A binder settling on a largely helical protein surface has to reconcile two kinds of chemistry. Nonpolar side chains gain from being buried, while charged and polar ones give up water and need partners in return. Here the surface belongs to a phage XkdN-like protein, possibly a single domain of it, and the binder is a nanobody. All structures and binding outcomes described come from computational prediction, and none has been measured.

The target sequence is: MQEAFYKENAKAFRERECSIAPRFQRDGKEMLWKIRAISQAENAEIWKKSGEDPKRYESMVLAASVVFPDLKGADLQDSYGVMGAENLLEKMLTAGEFASLQEAVEAVNQ

The starting nanobody is: QVQLQESGGGLVQPGGSLRLSCAASGTTSNTYFMGWYRQAPGKERELVASIFFGGSIFYAESVEGRFTISRDNVKNTLYLQMNSLKPEDTAMYYCRDYSTDSWGQGTQVTVSS

The predicted pose of the binder on its target:
Amino acid sequence: MQEAFYKENAKAFRERECSIAPRFQRDGKEMLWKIRAISQAENAEIWKKSGEDPKRYESMVLAASVVFPDLKGADLQDSYGVMGAENLLEKMLTAGEFASLQEAVEAVNQ
Amino acid sequence: QVQLQESGGGLVQPGGSLRLSCAASGTTSNTYFMGWYRQAPGKERELVASIFFGGSIFYAESVEGRFTISRDNVKNTLYLQMNSLKPEDTAMYYCRDYSTDSWGQGTQVTVSS
Repeated sequence: MQEAFYKENAKAFRERECSIAPRFQRDGKEMLWKIRAISQAENAEIWKKSGEDPKRYESMVLAASVVFPDLKGADLQDSYGVMGAENLLEKMLTAGEFASLQEAVEAVNQ
Repeated sequence: QVQLQESGGGLVQPGGSLRLSCAASGTTSNTYFMGWYRQAPGKERELVASIFFGGSIFYAESVEGRFTISRDNVKNTLYLQMNSLKPEDTAMYYCRDYSTDSWGQGTQVTVSS
């Protein structure tokens, strides 16, 4: 029935808590990351804002997909000496952790 | 540490089709974000198409509707299906992995009568 497609009758976009970088801990326990799906409208906007640069787009779409930790937080960015959530990810994560984030974002958008 | 090998180029008449392949080997965790570029003689290398994780795809305006990028995760291979080929599509075509900034050696596509 057509009404199944109305926004109010659809399930919300997926969110998942994932192990991305186990070295971030509180009280000896790993802090999980929260990852969300993005809409196609968001995806297109990120592509435009990246200047249609695929490497910048990759970092920007990953950063936009992270709900927790708050990558937009000024104190967090300052602690790594960067400005911008996408730059923060590249500085903050090991290559392996960055790859784990890519996989988690891929999965949540399926 | 990703190694990329393109294949499938050749000589084709205008209106014809070709399918390019890019086999990726080595560290494979970053093969979700890849693209095709091309370089015609005397011109700068230009983006043709990109594919990102979640299936997001971007095309240059000059090829939209004619070219299709796709990926086979089992074979770890990126494809470019090129239909309705025109002489201006003549170029060396390169595969690129964005995460490692790795390039293949290229495969020549020539569209001529």

Residues are numbered sequentially along each chain, without an antibody numbering scheme. Each round makes one or more swaps in the template, the best binder so far, and is judged against it. The first template has no reliably modelled position on the target, so its contacts are unknown.

The first round makes Y98W in CDR3, the third binding loop. Were the binder to take on this swap, the predicted result would be a loss of binding. The larger ring brings no dependable pose, and the swap is dropped.

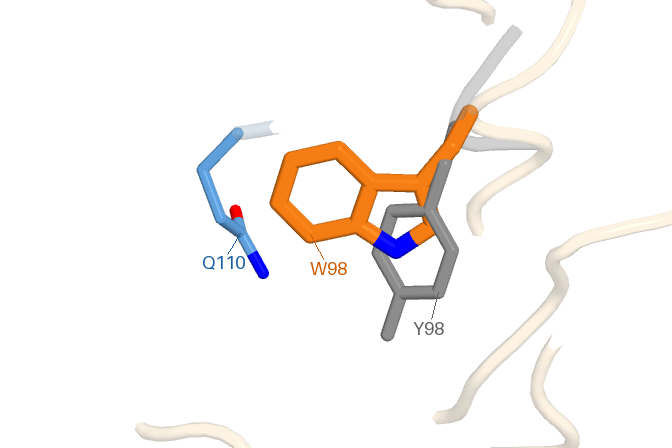
Y98W near target Q110, with the old binder laid onto the new pose, the old side chain in gray, the new in orange and target residues in blue. In every panel, a dashed line is a polar contact in that particular model; the description keeps to bonds found in a majority of the models.

Next come R96T and Y98L, removing a charge and a ring from CDR3. The pair weakens predicted affinity and is discarded. Placement remains uncertain, so no contact explains the loss.

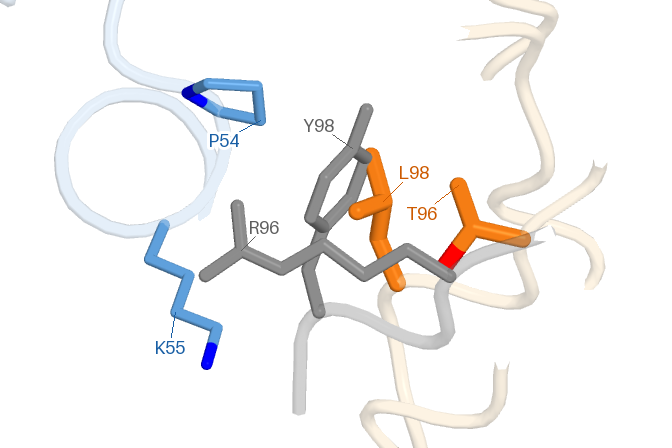
Y98L and R96T with target P54 and K55.

The third round combines N30S in CDR1, F52K in CDR2 and Y98T in CDR3. For modelled binding, the combination is detrimental. Two aromatic side chains turn polar at once, but with no credible pose the cost cannot be assigned, and the template stands.

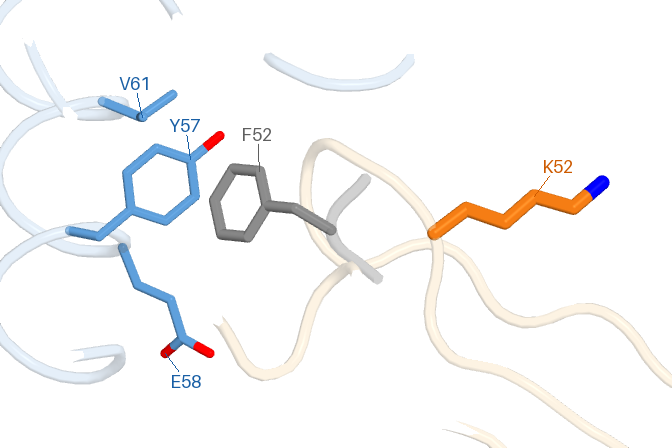
F52K with target Y57, E58 and V61.

F52D alone puts a carboxylate in place of a CDR2 phenyl ring. Were the binder to adopt it, binding would be expected to fall, so F52 stays. The pose is still unresolved, though both charged replacements have now appeared in poorer designs.

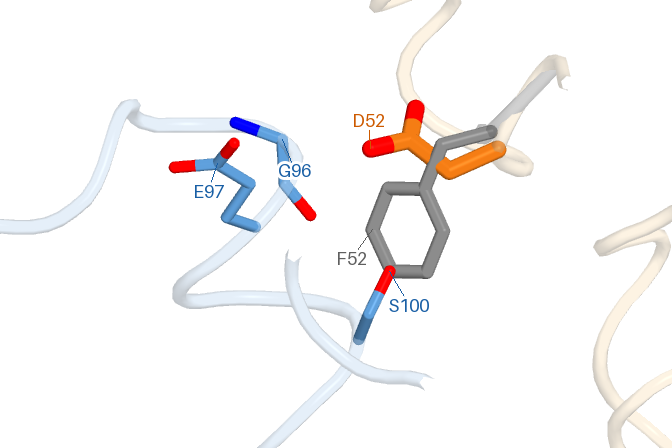
F52D near target G96, E97 and S100, with the old binder laid onto the new pose.

F58V shrinks another CDR2 ring, while D101Q neutralizes an acid in CDR3. Together they lower computed affinity and are set aside. Again there is no trustworthy interface from which to read a cause.

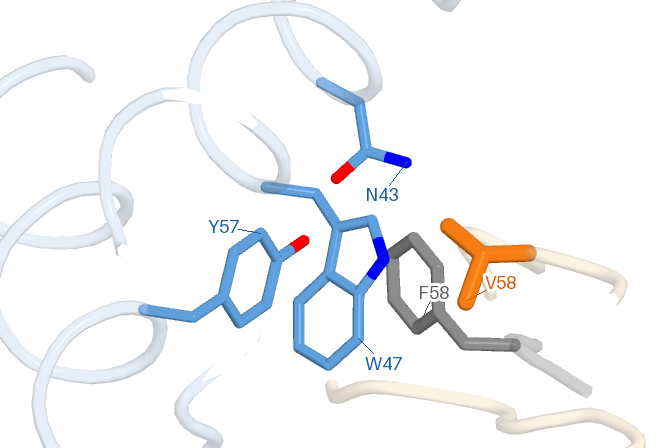
F58V with target N43, W47 and Y57.

The sixth round changes neighboring CDR3 residues with Y98K and S99M. For predicted binding, this pair is unfavorable. The two long, flexible side chains leave the pose unsettled, and neither is kept.

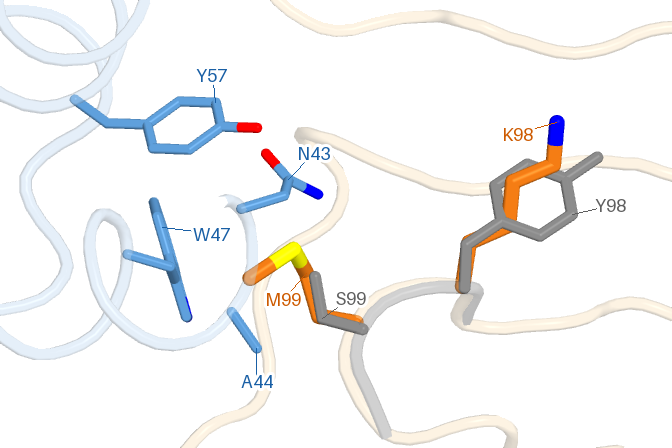
S99M and Y98K near target N43, A44, W47 and Y57, with the old binder laid onto the new pose.

F53Y adds a single hydroxyl to a CDR2 ring. Were the binder to take it on, the predicted result would be a large improvement, and this design becomes the template. A well-defined pose appears, with binder Y53 lying against target E58, L62, Q102, V105 and E106 and hydrogen bonding to E58 and Q102. Tyrosine plausibly anchors this version of the binder by covering nonpolar surface while satisfying polar groups beside it.

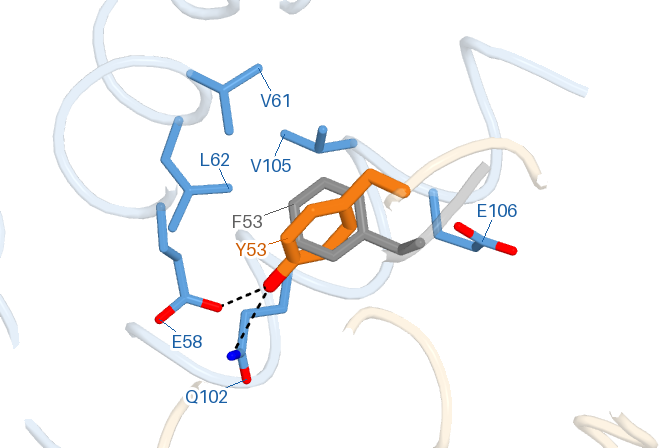
F53Y with target E58, V61, L62, Q102, V105 and E106.

Y53H then replaces that ring, with its packing and its bonds to target E58 and Q102, by an imidazole. The swap sharply weakens predicted affinity, and Y53 stays. The pose becomes unreliable again, probably because the smaller, more polar histidine covers the patch around target L62 and V105 poorly.

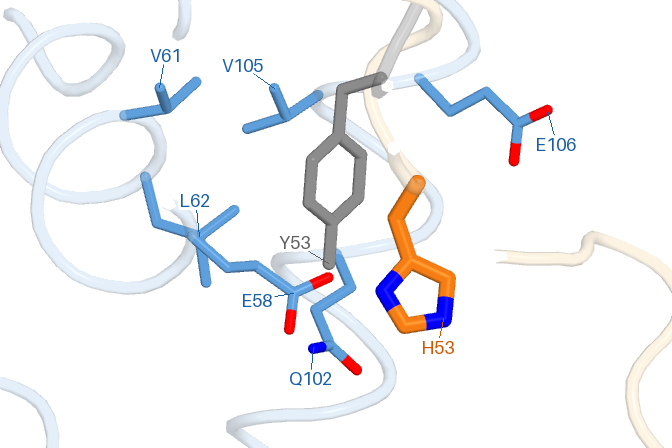
Y53H with target E58, V61, L62, Q102, V105 and E106.

The ninth round pairs Y32N with G54T. In the template, CDR1 residue Y32 rests on target Q102, E103 and E106, and the backbone of CDR2 residue G54 hydrogen bonds to E106. For modelled binding, the pair is roughly neutral, so the template is unchanged. Binder N32 now bonds to target E106, while T54 bonds to target N43 and touches N109. The pose shifts, bringing binder L47 against target W47 and E52, and binder F52 against N43. Binder T28 leaves target A99, however, and the bonds from binder N30 to Q102 and Y53 to E58 break. Gains and losses appear to cancel.

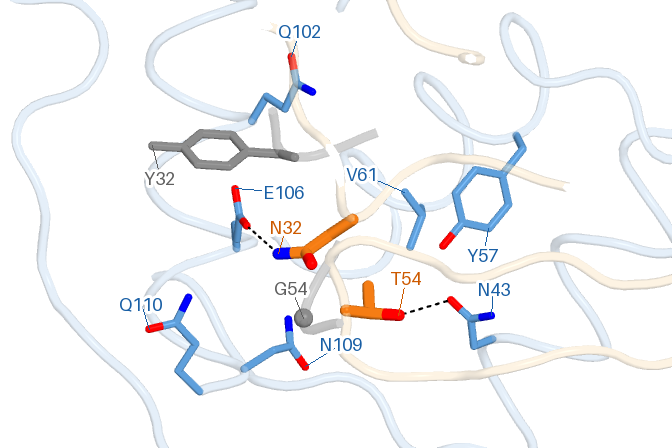
G54T and Y32N with target N43, Y57, V61, Q102, E106, N109 and Q110.

F33Y and G54R alter a CDR1 ring that sits on target P54, Y57 and E58, and the glycine bonded to target E106. Were the binder to accept both, a large loss of binding would be expected, and both are dropped. No dependable pose survives. The hydroxyl may be hard to bury, or arginine may be too bulky where threonine fits, but the two effects cannot be separated.

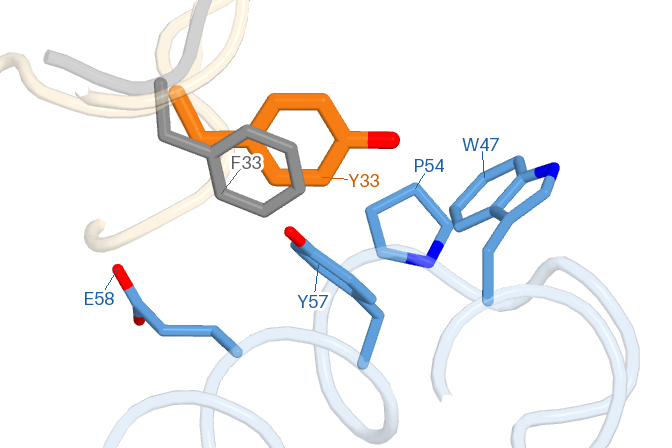
F33Y with target W47, P54, Y57 and E58, the variant laid onto the earlier design's pose.

R96W and S99R act on CDR3, where R96 only grazes target P54 and S99 hydrogen bonds to target E58 and Q102. The pair greatly reduces computed affinity and is discarded. The binder loses its defined placement. Crowding is a possible cause, since both side chains grow bulkier, though neither can be blamed individually.

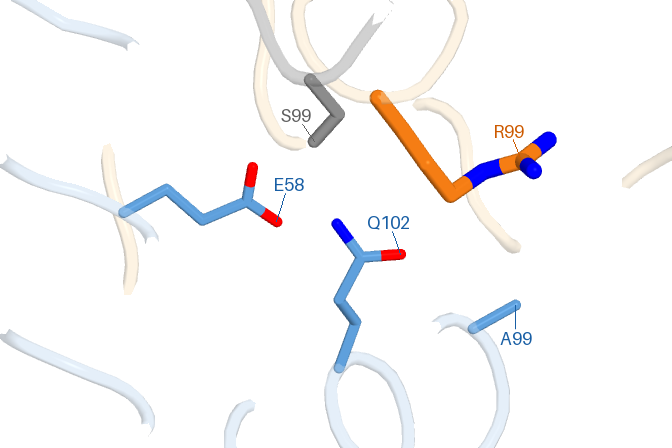
S99R with target E58, A99 and Q102.

The twelfth round makes F33L, S56F and Y98N. Binder F33 lies on target P54, Y57 and E58, S56 in CDR2 brushes target Q40 and N43, and Y98 rests on P54. For predicted binding, the trio is strongly detrimental, and the template holds. L33 keeps Y57 and E58 but loses P54, N98 still reaches P54, and F56 packs against Q40 and N43. Binder L47 and F58 gain target W47, while T28 leaves target A99. Removing two rings around the proline may cost more than the new packing repays.

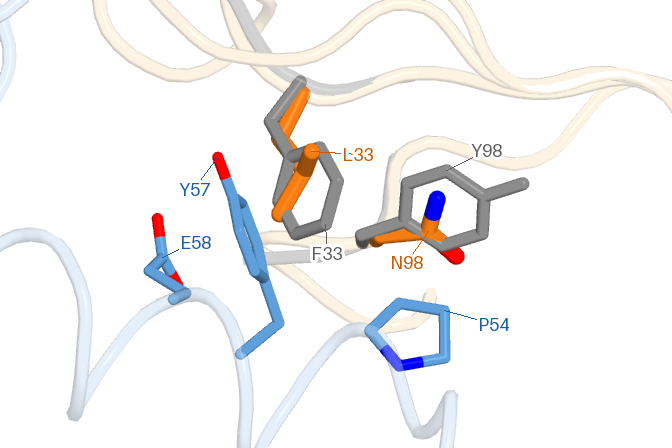
F33L and Y98N with target P54, Y57 and E58.

Y32N and G54T return, now with Y53F. They replace the tyrosine on target Q102, E103 and E106, the glycine bonded to E106, and the hydroxyl of the ring bonded to E58 and Q102. Were the binder to take on all three, the predicted result would be better binding, and they enter the template.

The pose shifts, and binder F53 contacts target Y57, E58, V61, L62, Q102 and E106. T54 bonds to target N43, and N32 only skims E106. Binder S56 bonds to target Q40 and packs against N43, and binder L47 meets target W47. The binder gives up its T28 contact with A99, its N30 bond to Q102 and its R71 salt bridge with E106. Since the other two swaps were neutral as a pair, Y53F appears to make the difference. The shifted ring probably sits in more nonpolar surroundings, where a hydroxyl no longer pays its way.

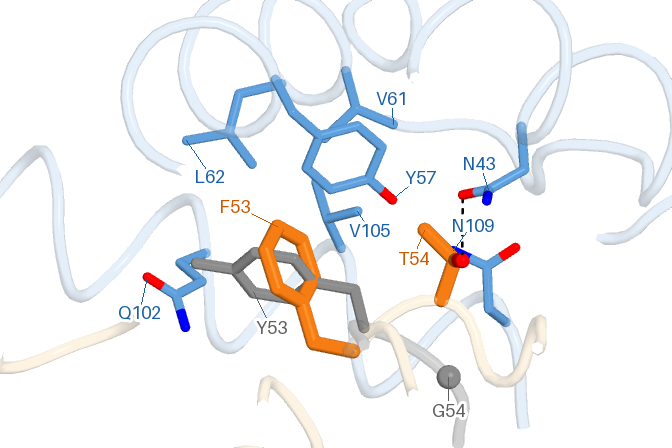
Y53F and G54T with target N43, Y57, V61, L62, Q102, V105 and N109.

Y98F removes the hydroxyl from the CDR3 ring resting on target P54. This weakens predicted affinity, so Y98 is retained. F98 still covers P54, while binder N32 gains packing against target E106 and binder F33 loses target E58. These small changes do not clearly explain the result.

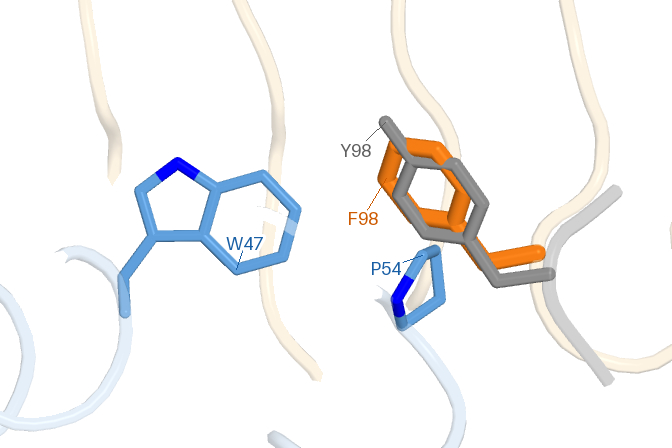
Y98F with target W47 and P54.

S56G and S99K follow. Binder S56 bonds to target Q40 and packs against N43, whereas S99 by now makes only glancing contact with target Q102. For modelled binding, the pair is beneficial and is carried forward. K99 forms a salt bridge with target E58, and G56 sits lightly by Q40 and N43. Binder T54 gains a bond to target Y57, binder F58 meets target K48, and Y98 reaches target W47. Lysine may supply a matching charge while glycine lets CDR2 settle closer, but neither is tested alone.

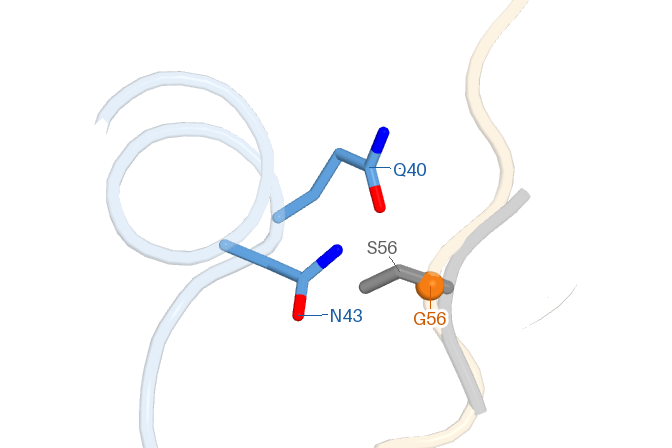
S56G with target Q40 and N43.

S50Y enlarges a CDR2 serine that just reaches target W47. Were the binder to adopt it, the expected result would be a large loss of binding, so serine stays. Y50 contacts target W47, P54, Y57 and E58 and hydrogen bonds to E58, and binder F53 gains target V105. Yet binder L47 leaves target E52, binder F52 leaves N43, and the backbone bond from binder I57 to target Q40 breaks. The new ring seems to wedge part of the interface open.

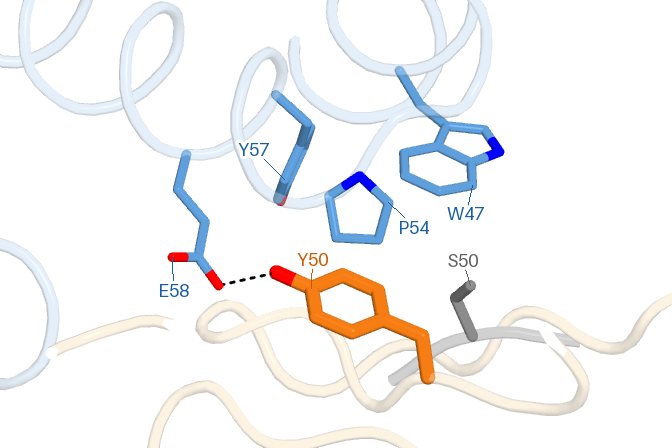
S50Y with target W47, P54, Y57 and E58.

The best design overall is the template from round fifteen, which differs from the start by Y32N, G54T, S56G and S99K. It has a confidently modelled interface and is predicted to bind far better than the starting nanobody.

Its sequence is: QVQLQESGGGLVQPGGSLRLSCAASGTTSNTNFMGWYRQAPGKERELVASIFFTGGIFYAESVEGRFTISRDNVKNTLYLQMNSLKPEDTAMYYCRDYKTDSWGQGTQVTVSS

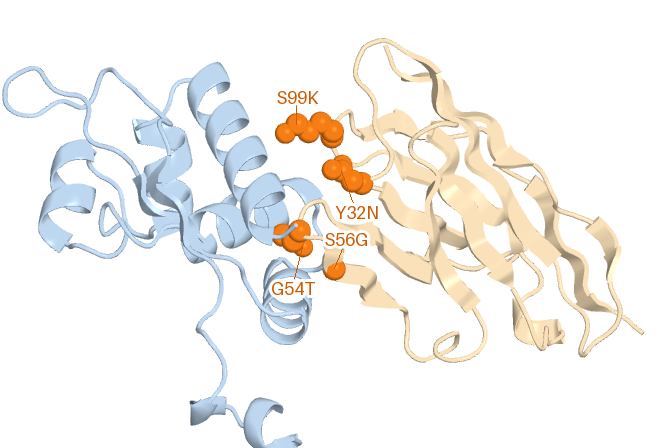
The whole final complex, with the target in pale blue, the binder in pale orange and side chains that differ from the start as orange spheres.

The predictions favor aromatic coverage of this site. Binder F33, F52, F58 and Y98, helped by framework L47 and by R96, spread over target W47, P54, Y57 and their neighbors. Position 53 needs a six-membered ring near target L62, with tyrosine favored in the earlier pose and phenylalanine alongside N32 and T54. Polar partners complete the fit: binder N32 for target E106, T54 for target N43 and Y57, the I57 backbone for target Q40, and K99 for target E58.

The models also favor a small residue at binder position 50 and accommodate glycine at 56. They argue against histidine at 53, aspartate at 52 and replacing the tyrosine at 98. More tentatively, because these swaps come only in combinations, they discourage changing F33 or adding bulk at 54, 56 and 96.